# Refining a nanobody against a response regulator receiver protein

A phenylalanine in a loop is the only aromatic residue at this site on a response regulator receiver protein from Desulfobacterales. Nearby helices offer methionine and isoleucine side chains among polar neighbours. The binder is a nanobody with three binding loops, CDR1 to CDR3. All structures and binding outcomes here are computed, not measured.

Target sequence: MQTIIVADDDTNLRTMLRQILEIENYHVIEADNGQKVIDYVNEHPVDLVITDLIMPKKEGIETINELSKLFPDLPIFAMSGACMTDSKLYLEIAKKLGVVQTFLKPFDINEMLNAVKSVL

Starting nanobody: QVQLQESGGGLVQPGGSLRLSCAASGDVSRINLIGWYRQSPGKQRELVATIQSNGYTYHVYSVKGRFTISRENAKNAWYLQMNSLKPEDTGVYYCHALLEGGEQSWGQGTQVTVSS

Computed backbone of the complex, before any changes:
Amino acid sequence: MQTIIVADDDTNLRTMLRQILEIENYHVIEADNGQKVIDYVNEHPVDLVITDLIMPKKEGIETINELSKLFPDLPIFAMSGACMTDSKLYLEIAKKLGVVQTFLKPFDINEMLNAVKSVL
Amino acid sequence: QVQLQESGGGLVQPGGSLRLSCAASGDVSRINLIGWYRQSPGKQRELVATIQSNGYTYHVYSVKGRFTISRENAKNAWYLQMNSLKPEDTGVYYCHALLEGGEQSWGQGTQVTVSS
């Protein structure tokens, strides 16, 4: 069973993503900040990280940068919310850091599910 | 265990409306998530909308503003109101329940056909 981390401080969206991924038979670990993502990946095998770019304690860009250096083979998806005036800029930065795919909120969950299946 | 039964599908012209219903029986208090999925001919089943037990709703972008998922607690029923229907919305629509502990249940499906 493959393990996916979903990191987002929006509790409703994070819960919805977990539930939908569990329907597809993935094991899902929820995180509400980037430090929890780093801590978990250092101690457990993870097959994919899906992270929001704006989170408390450790920002998503910072998290992506650390993961890419420590775990260069770990695929990462990035999300950014429409409420940010520079959401596209942050997603472009995430692409330069090596994320596999980017999603601008609101996004089509079926697109995300297809992307998950393509990397796993 | 939960049993789901859909109804309300049919043939409708583009721009028309339909309301799908999903009736649940059995351990309905264990339902964490209800979803509507659809399967178009020759394609994989895809998510359309969900509603969590706390009332939070999600609609995929292609139906947002046109479809509305809702719940009627007194009848253990969920609905998908479909407005401004397009030929691309044609397919078999399934109700799905995710229960506490990860158990899943699917309805049998109801056909929606949008054609002139």
């Amino acid at each position: 069973m493959q393990t996916i981390i979903v990191a987002d401080d929006d509790t409703n969206l994070r819960t919805m993503l977990r539930q939908i991924l569990e329907i597809e038979n993935y094991h899902v670990i929820e995180a509400d900040n980037g430090q929890k993502v780093i801590d978990y990946v250092n101690e457990h095998p993870v097959d994919l990280v899906i992270t929001d770019l704006i989170m408390p304690k450790k920002e998503g860009i910072e998290t992506i940068n650390e993961l890419s250096k420590l775990f260069p083979d770990l695929p990462i998806f990035a999300m950014s919310g429409a409420c940010m005036t520079d959401s596209k800029l942050y997603l472009e930065i995430a692409k330069k850091l090596g994320v596999v795919q980017t999603f601008l909120k609101p996004f089509d969950i079926n697109e995300m599910l297809n992307a998950v299946k393509s990397v796993l | 265990q939960v049993q789901l039964q859909e109804s309300g599908g049919g043939l409708v012209q583009p721009g028309g409306s339909l309301r799908l219903s999903c009736a649940a029986s059995g351990d309905v208090s264990r339902i964490n998530l209800i979803g509507w999925y659809r399967q178009s001919p020759g394609k994989q089943r895809e998510l359309v909308a969900t509603i969590q037990s706390n009332g939070y709703t999600y609609h995929v972008y292609s139906v947002k503003g046109r479809f509305t998922i809702s719940r009627e607690n007194a009848k253990n029923a969920w609905y998908l109101q479909m407005n401004s229907l397009k030929p691309e919305d044609t397919g078999v629509y399934y109700c799905h329940a995710l229960l506490e502990g990860g158990e899943q249940s699917w309805g049998q499906g109801t056909q929606v056909t949008v054609s002139s």

Numbering runs sequentially along each chain, without an antibody scheme. Each trial changes the nanobody's parent sequence, meaning the best design so far, and is compared with it.

## Trial 1

Isoleucine goes in place of Leu33 in CDR1, and leucine in place of Gln104 in CDR3. Leu33 rests on target Gln19, while Gln104 lies against target Ile23 and hydrogen-bonds to its backbone.

Predicted binding is weaker, and no reliable complex emerges. Leucine cannot make glutamine's hydrogen bond, but either change could be responsible.

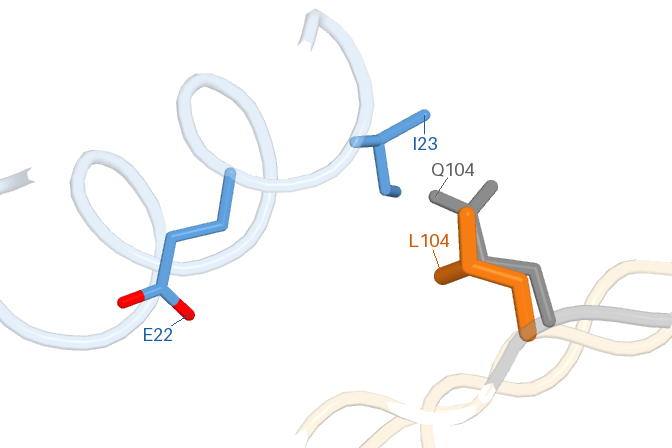
Leucine in place of Gln104 near target Glu22 and Ile23, with the old side chain gray, the new one orange and target residues blue. The close-ups each come from a single predicted structure, whose polar contacts are dashed; the text goes by what most predictions agree on, which may be fewer bonds.

## Trial 2

This trial puts tryptophan in place of Leu33, which touches only target Gln19, and asparagine in place of Gln52 in CDR2, which meets target Thr15 and bonds to the backbone of Asn12.

Predicted affinity is far higher, and this becomes the parent sequence. Trp33 spans target Thr15, Met16 and Gln19, while Asn52 hydrogen-bonds to Asn12. The broad ring plausibly buries more of the helix, though the two changes are not separated.

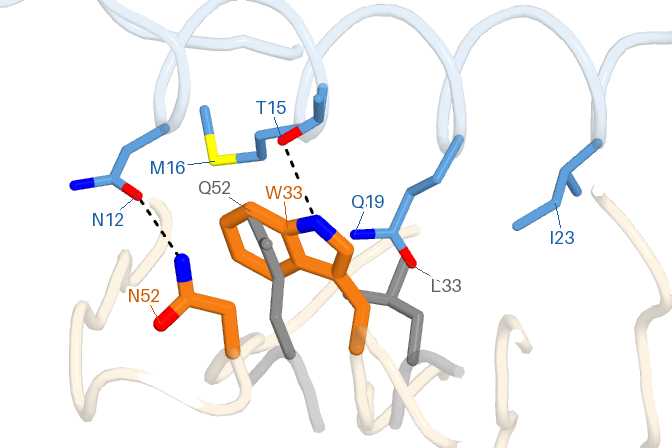
Trp33 and Asn52 with target Asn12, Thr15, Met16 and Gln19.

## Trial 3

Leucine returns in place of Trp33, which covers target Thr15, Met16 and Gln19. Valine comes in place of Gln104, which now only grazes target Glu22 and Ile23.

Predicted binding is much weaker, with no dependable pose. Losing the large ring is a likely cause, though valine may contribute.

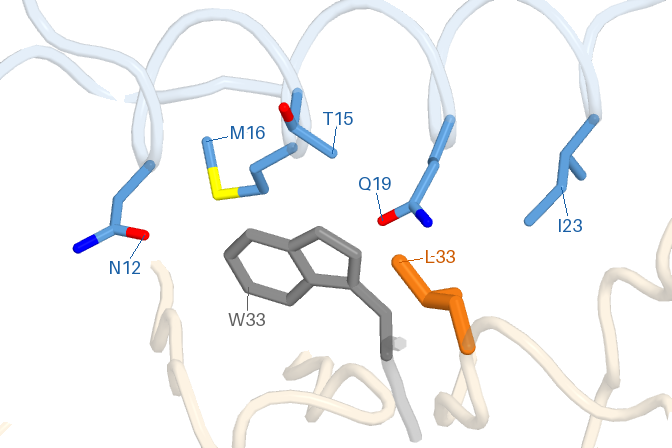
Leucine in place of Trp33 near target Thr15, Met16 and Gln19.

## Trial 4

The changes are glutamine in place of Asn32, a CDR1 residue without steady contact, and glycine in place of Thr50, which sits against target Met16 from CDR2.

Predicted affinity is far lower. Gln32 hydrogen-bonds to target Arg18 and Gln19, but Gly50 makes no lasting contact and Trp33 shifts from Thr15 toward Ile20 and Ile23. The new bonds apparently fail to offset the lost packing.

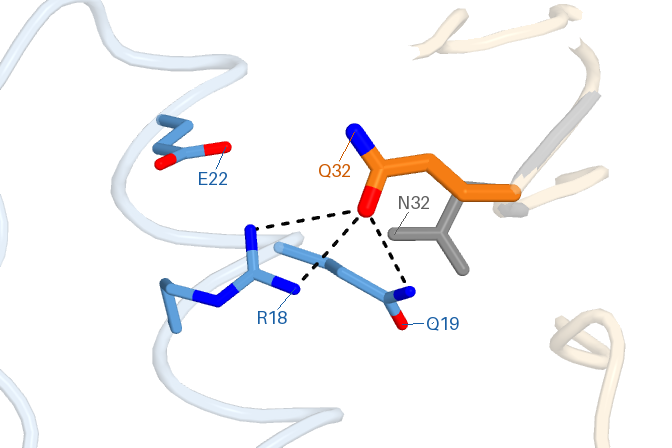
Glutamine in place of Asn32 near target Arg18 and Gln19, with the old binder laid onto the new pose.

## Trial 5

Glutamine in place of Asn32 is paired with methionine in place of Ile34. Neither old residue holds onto the target.

Predicted binding is about the same, and the parent sequence stays. The new residues make no steady contact either. Gln32 seems harmless here, which points toward Gly50 in trial 4.

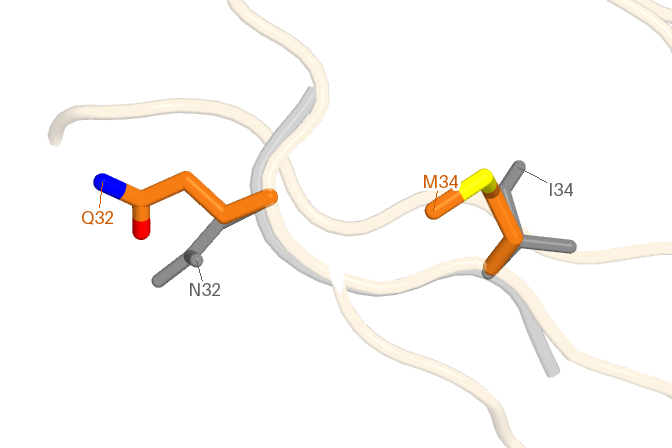
Glutamine in place of Asn32 and methionine in place of Ile34, with no target residue close enough to draw.

## Trial 6

Glutamine in place of Asn32 now comes with leucine in place of Tyr58 in CDR2. Asn32 is free of the target, whereas Tyr58 presses on target Met16 and Ile109 and bonds to the backbone of Phe107 and Ile109.

The result is much weaker predicted binding and no trustworthy pose. Leucine lacks tyrosine's hydroxyl, which this parent sequence may depend on.

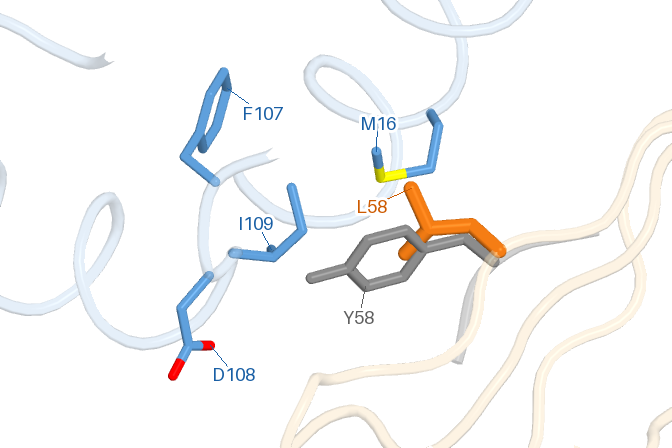
Leucine in place of Tyr58 near target Met16, Phe107 and Ile109.

## Trial 7

Glycine goes in place of Thr50, isoleucine in place of Tyr58 and serine in place of Leu98 in CDR3. The old residues meet target Met16, the Met16/Phe107/Ile109 patch and Gln19, respectively.

Predicted affinity is much lower. Ile58 keeps Met16 and Ile109 but loses the backbone bonds, Ser98 only brushes Gln19, and Gly50 has no steady contact. Shrinking all three probably removes too much interface.

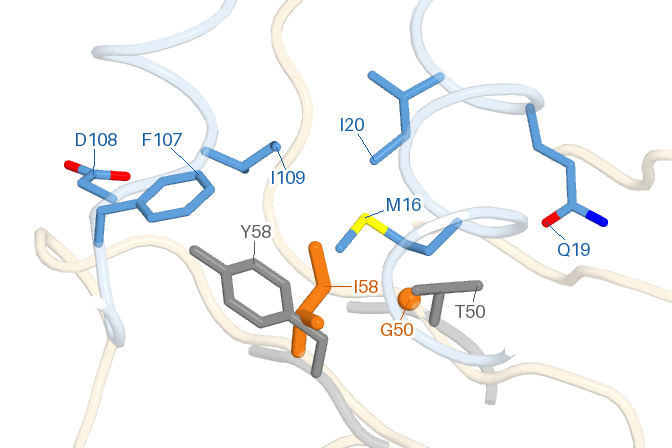
Ile58 and Gly50 near target Met16, Ile20, Phe107 and Ile109.

## Trial 8

This trial combines glutamine in place of Asn32, glycine in place of Thr50 and aspartate in place of Ser53 in CDR2. Only Thr50 had a steady partner, target Met16.

Again, predicted binding is far weaker. Gln32 bonds to target Gln19 and Asp53 grazes it, but the contacts otherwise shift as in trial 4. Aspartate offers no apparent rescue.

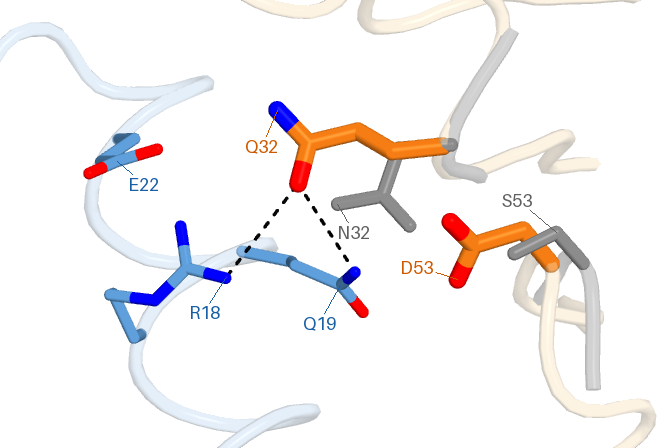
Gln32 and Asp53 near target Arg18 and Gln19, with the old binder laid onto the new pose.

## Trial 9

Glutamine in place of Asn32 and leucine in place of Tyr58 are joined by proline in place of His96 in CDR3. Asn32 is unengaged, Tyr58 links target Met16 to the loop at Phe107, and His96 leans on target Ile23.

Predicted affinity is higher, and all three changes enter the parent sequence. The pose shifts: Trp33 leaves target Thr15 for Ile20 and Ile23, Leu58 rests on Met16 and Ile109, and Gln32 only skims Arg18 and Gln19. Proline is the sole difference from trial 6. It hardly touches Ile23, so it may act by making room or reshaping CDR3.

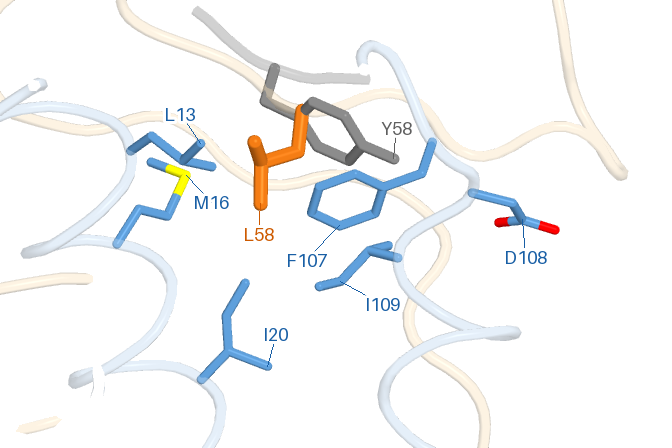
Leucine in place of Tyr58 near target Met16, Ile20 and Ile109.

## Trial 10

Leucine goes in place of Tyr56 in CDR2, and glutamine in place of Leu98. Tyr56 covers target Asn12, Leu13 and Met16, while Leu98 lies on target Gln19, Glu22 and Ile23.

Predicted binding is far weaker, without a reliable pose. Losing a ring at one position or adding polarity at the other could spoil the packing.

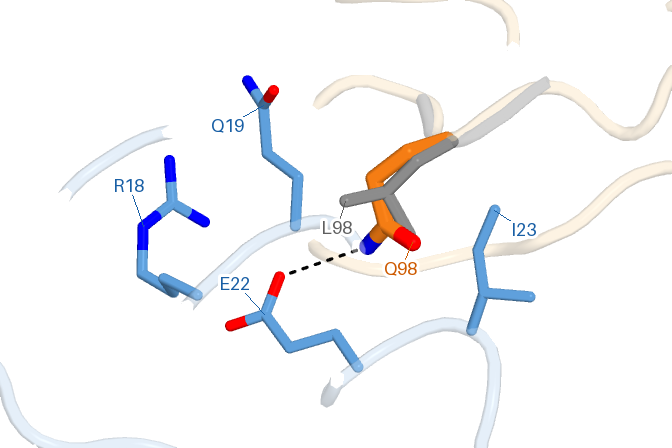
Glutamine in place of Leu98 near target Gln19, Glu22 and Ile23.

## Trial 11

Phenylalanine goes in place of both Tyr56 and Leu98, which cover the same two stretches of target helix.

Much lower predicted affinity follows, again with no convincing complex. Position 56 loses only a hydroxyl, so crowding at 98 is a possibility, but contacts cannot settle it.

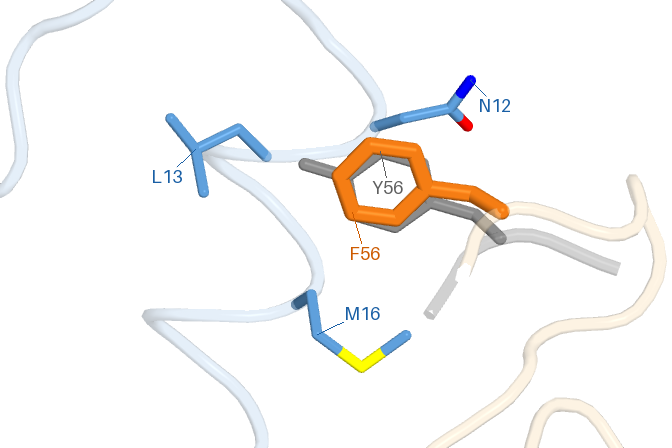
Phenylalanine in place of Tyr56 near target Asn12, Leu13 and Met16.

## Trial 12

The changes are phenylalanine in place of Trp33 and tyrosine in place of His59 in CDR2. Trp33 covers target Met16, Gln19, Ile20 and Ile23. His59 touches target Pro106 and shares a backbone bond with Ile109.

Predicted affinity is essentially unchanged, so neither change is kept. Phe33 retains the same partners, while Tyr59 loses contact. A smaller ring seems sufficient at 33.

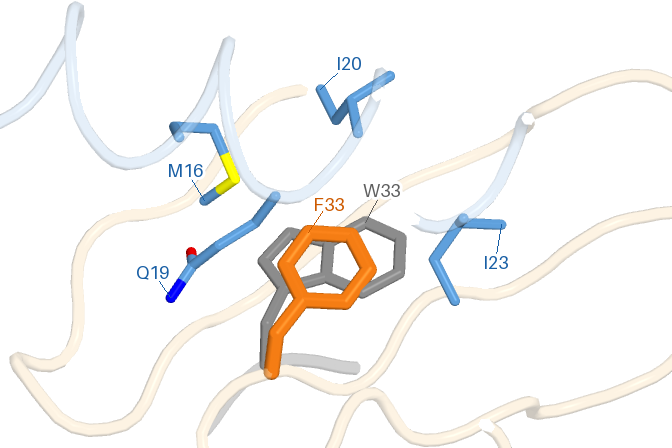
Phenylalanine in place of Trp33 against target Met16, Gln19, Ile20 and Ile23.

## Trial 13

Tyrosine goes in place of Trp33, on that same patch, and serine in place of Asn54, a CDR2 residue bonded to target Asn12.

Predicted binding holds level, and the parent sequence stays. Tyr33 preserves the packing, while Ser54 lets go of Asn12, suggesting that this bond is dispensable.

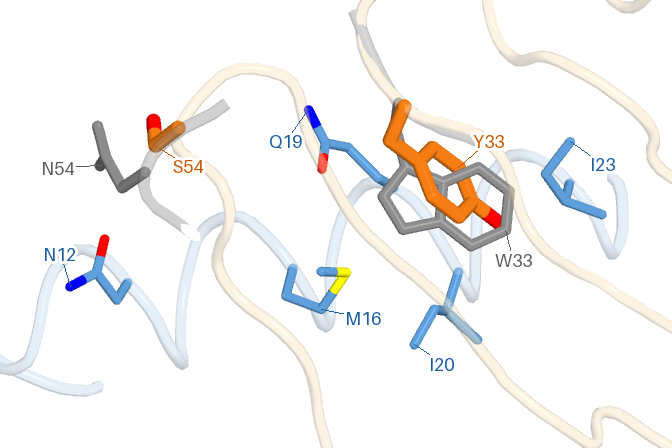
Tyr33 and Ser54 near target Asn12, Met16, Gln19, Ile20 and Ile23.

## Trial 14

Phenylalanine in place of Trp33, over target Met16 to Ile23, comes with serine in place of Gln104. In this pose Gln104 lies on target Ile23 and bonds to Asn25 and the backbone of Glu22 and Ile23.

Predicted affinity is lower. Phe33 keeps its partners, but Ser104 makes no steady contact. Since trial 12 tolerates Phe33, serine's short reach is the likelier cause.

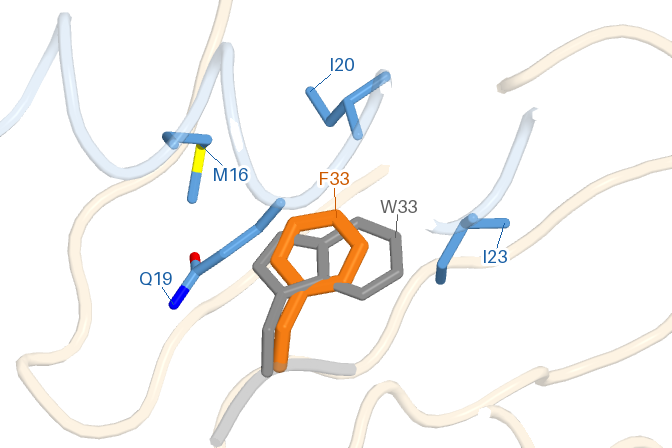
Phenylalanine in place of Trp33 beside target Met16, Gln19, Ile20 and Ile23.

## Trial 15

Glycine goes in place of Thr50, which touches target Met16, and tryptophan in place of Tyr56, which covers target Asn12, Leu13 and Met16.

Predicted binding is stronger, giving a new parent sequence. Trp56 keeps those partners, Gly50 grazes Met16, and Gln32 gains bonds to target Arg18 and Gln19. Glycine appeared earlier only in designs with weaker predicted binding, so the larger ring or the shifted pose may be what accommodates it.

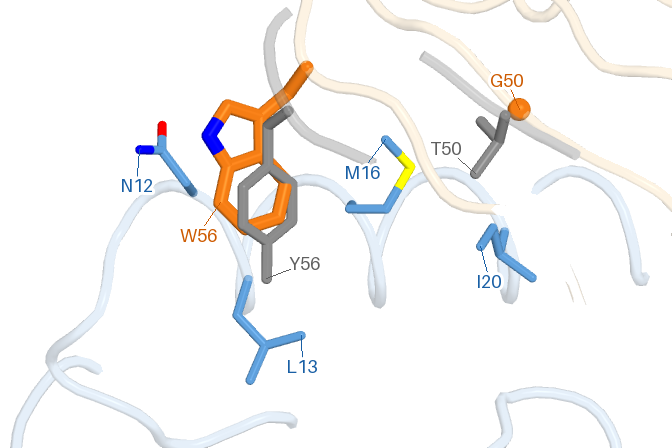
Trp56 and Gly50 near target Asn12, Leu13, Met16 and Ile20.

## Trial 16

Asparagine goes in place of Gln32, histidine in place of Pro96 and tyrosine in place of Leu98. Gln32 bonds to target Arg18 and Gln19, Pro96 meets Ile23, and Leu98 rests on Gln19 and Glu22.

Predicted affinity is far lower. Tyr98 adds a bond to target Glu22 and His96 still touches Ile23, but Asn32 loses its bonds and Trp33 leaves Ile20 and Ile23. The bulkier CDR3 residues may push the helix away.

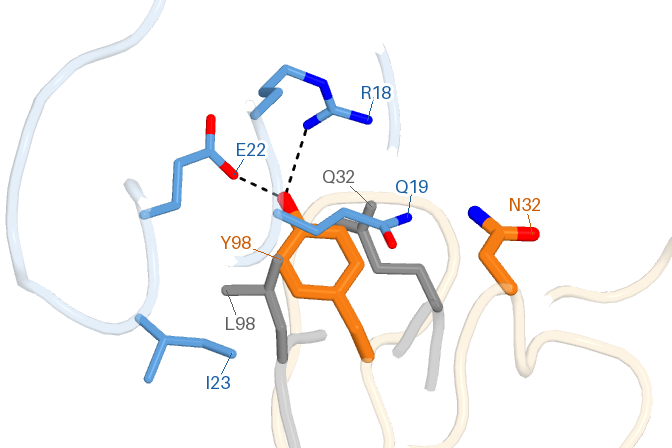
Tyr98 and Asn32 near target Arg18, Gln19 and Glu22.

## Trial 17

Glycine goes in place of Leu58, which sits among target Met16, Ile20 and Ile109, and valine in place of Gly102, an unengaged CDR3 residue.

Predicted binding is weaker. Val102 reaches target Glu22, but Gly58 only brushes Met16 and Gln32 loses its bonds. Emptying the hydrophobic contact at 58 probably outweighs the gain.

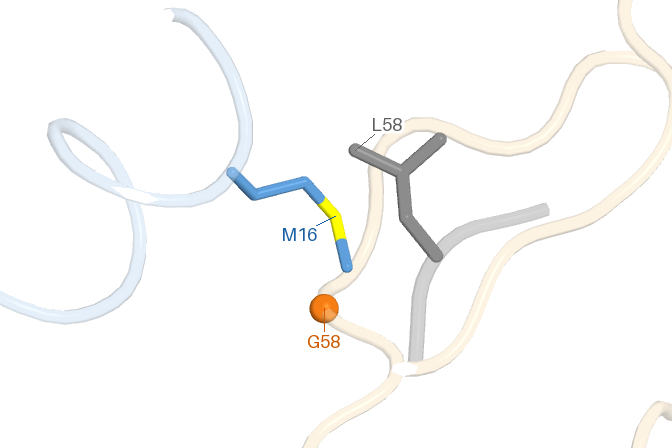
Glycine in place of Leu58 near target Met16, with the old binder laid onto the new pose.

## The resulting design

The best design comes from trial 15. It differs from the start by Gln32, Trp33, Gly50, Asn52, Trp56, Leu58 and Pro96, with far stronger predicted binding and a confidently modelled interface.

Final nanobody: QVQLQESGGGLVQPGGSLRLSCAASGDVSRIQWIGWYRQSPGKQRELVAGINSNGWTLHVYSVKGRFTISRENAKNAWYLQMNSLKPEDTGVYYCPALLEGGEQSWGQGTQVTVSS

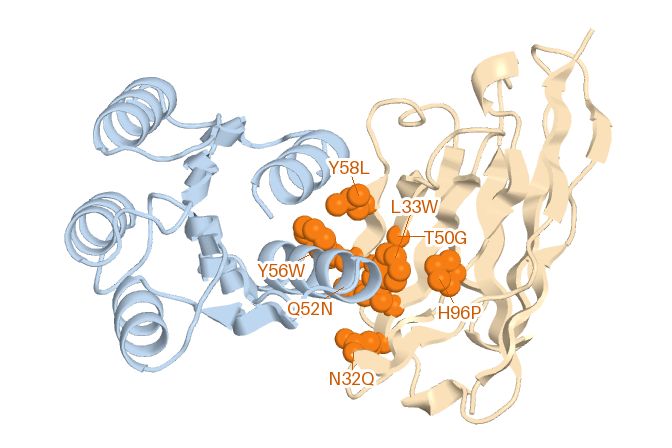
The final complex, with the target pale blue, the binder pale orange and side chains that differ from the start as orange spheres.

## What this target wants

The predictions favor covering the target's hydrophobic patch of Met16, Ile20, Ile23 and Ile109. On the binder, this means an aromatic ring at 33, a large ring at 56 over target Asn12, Leu13 and Met16, and leucine at 58 accompanied by proline at 96. Framework residues Tyr37, Leu47 and Trp106 extend the cover, while Tyr61 meets the target's Phe107 loop.

At the edges, the predictions favor glutamines at binder positions 32 and 104, long enough to hydrogen-bond to the target helix, and leucine at 98.

They argue against stripping the side chain from 58, shortening 104 or putting a ring at 98, although each was tried only alongside other changes. Gly50 and Leu58 are favored only in the right company, and an added hydrogen bond does not appear to repay lost packing.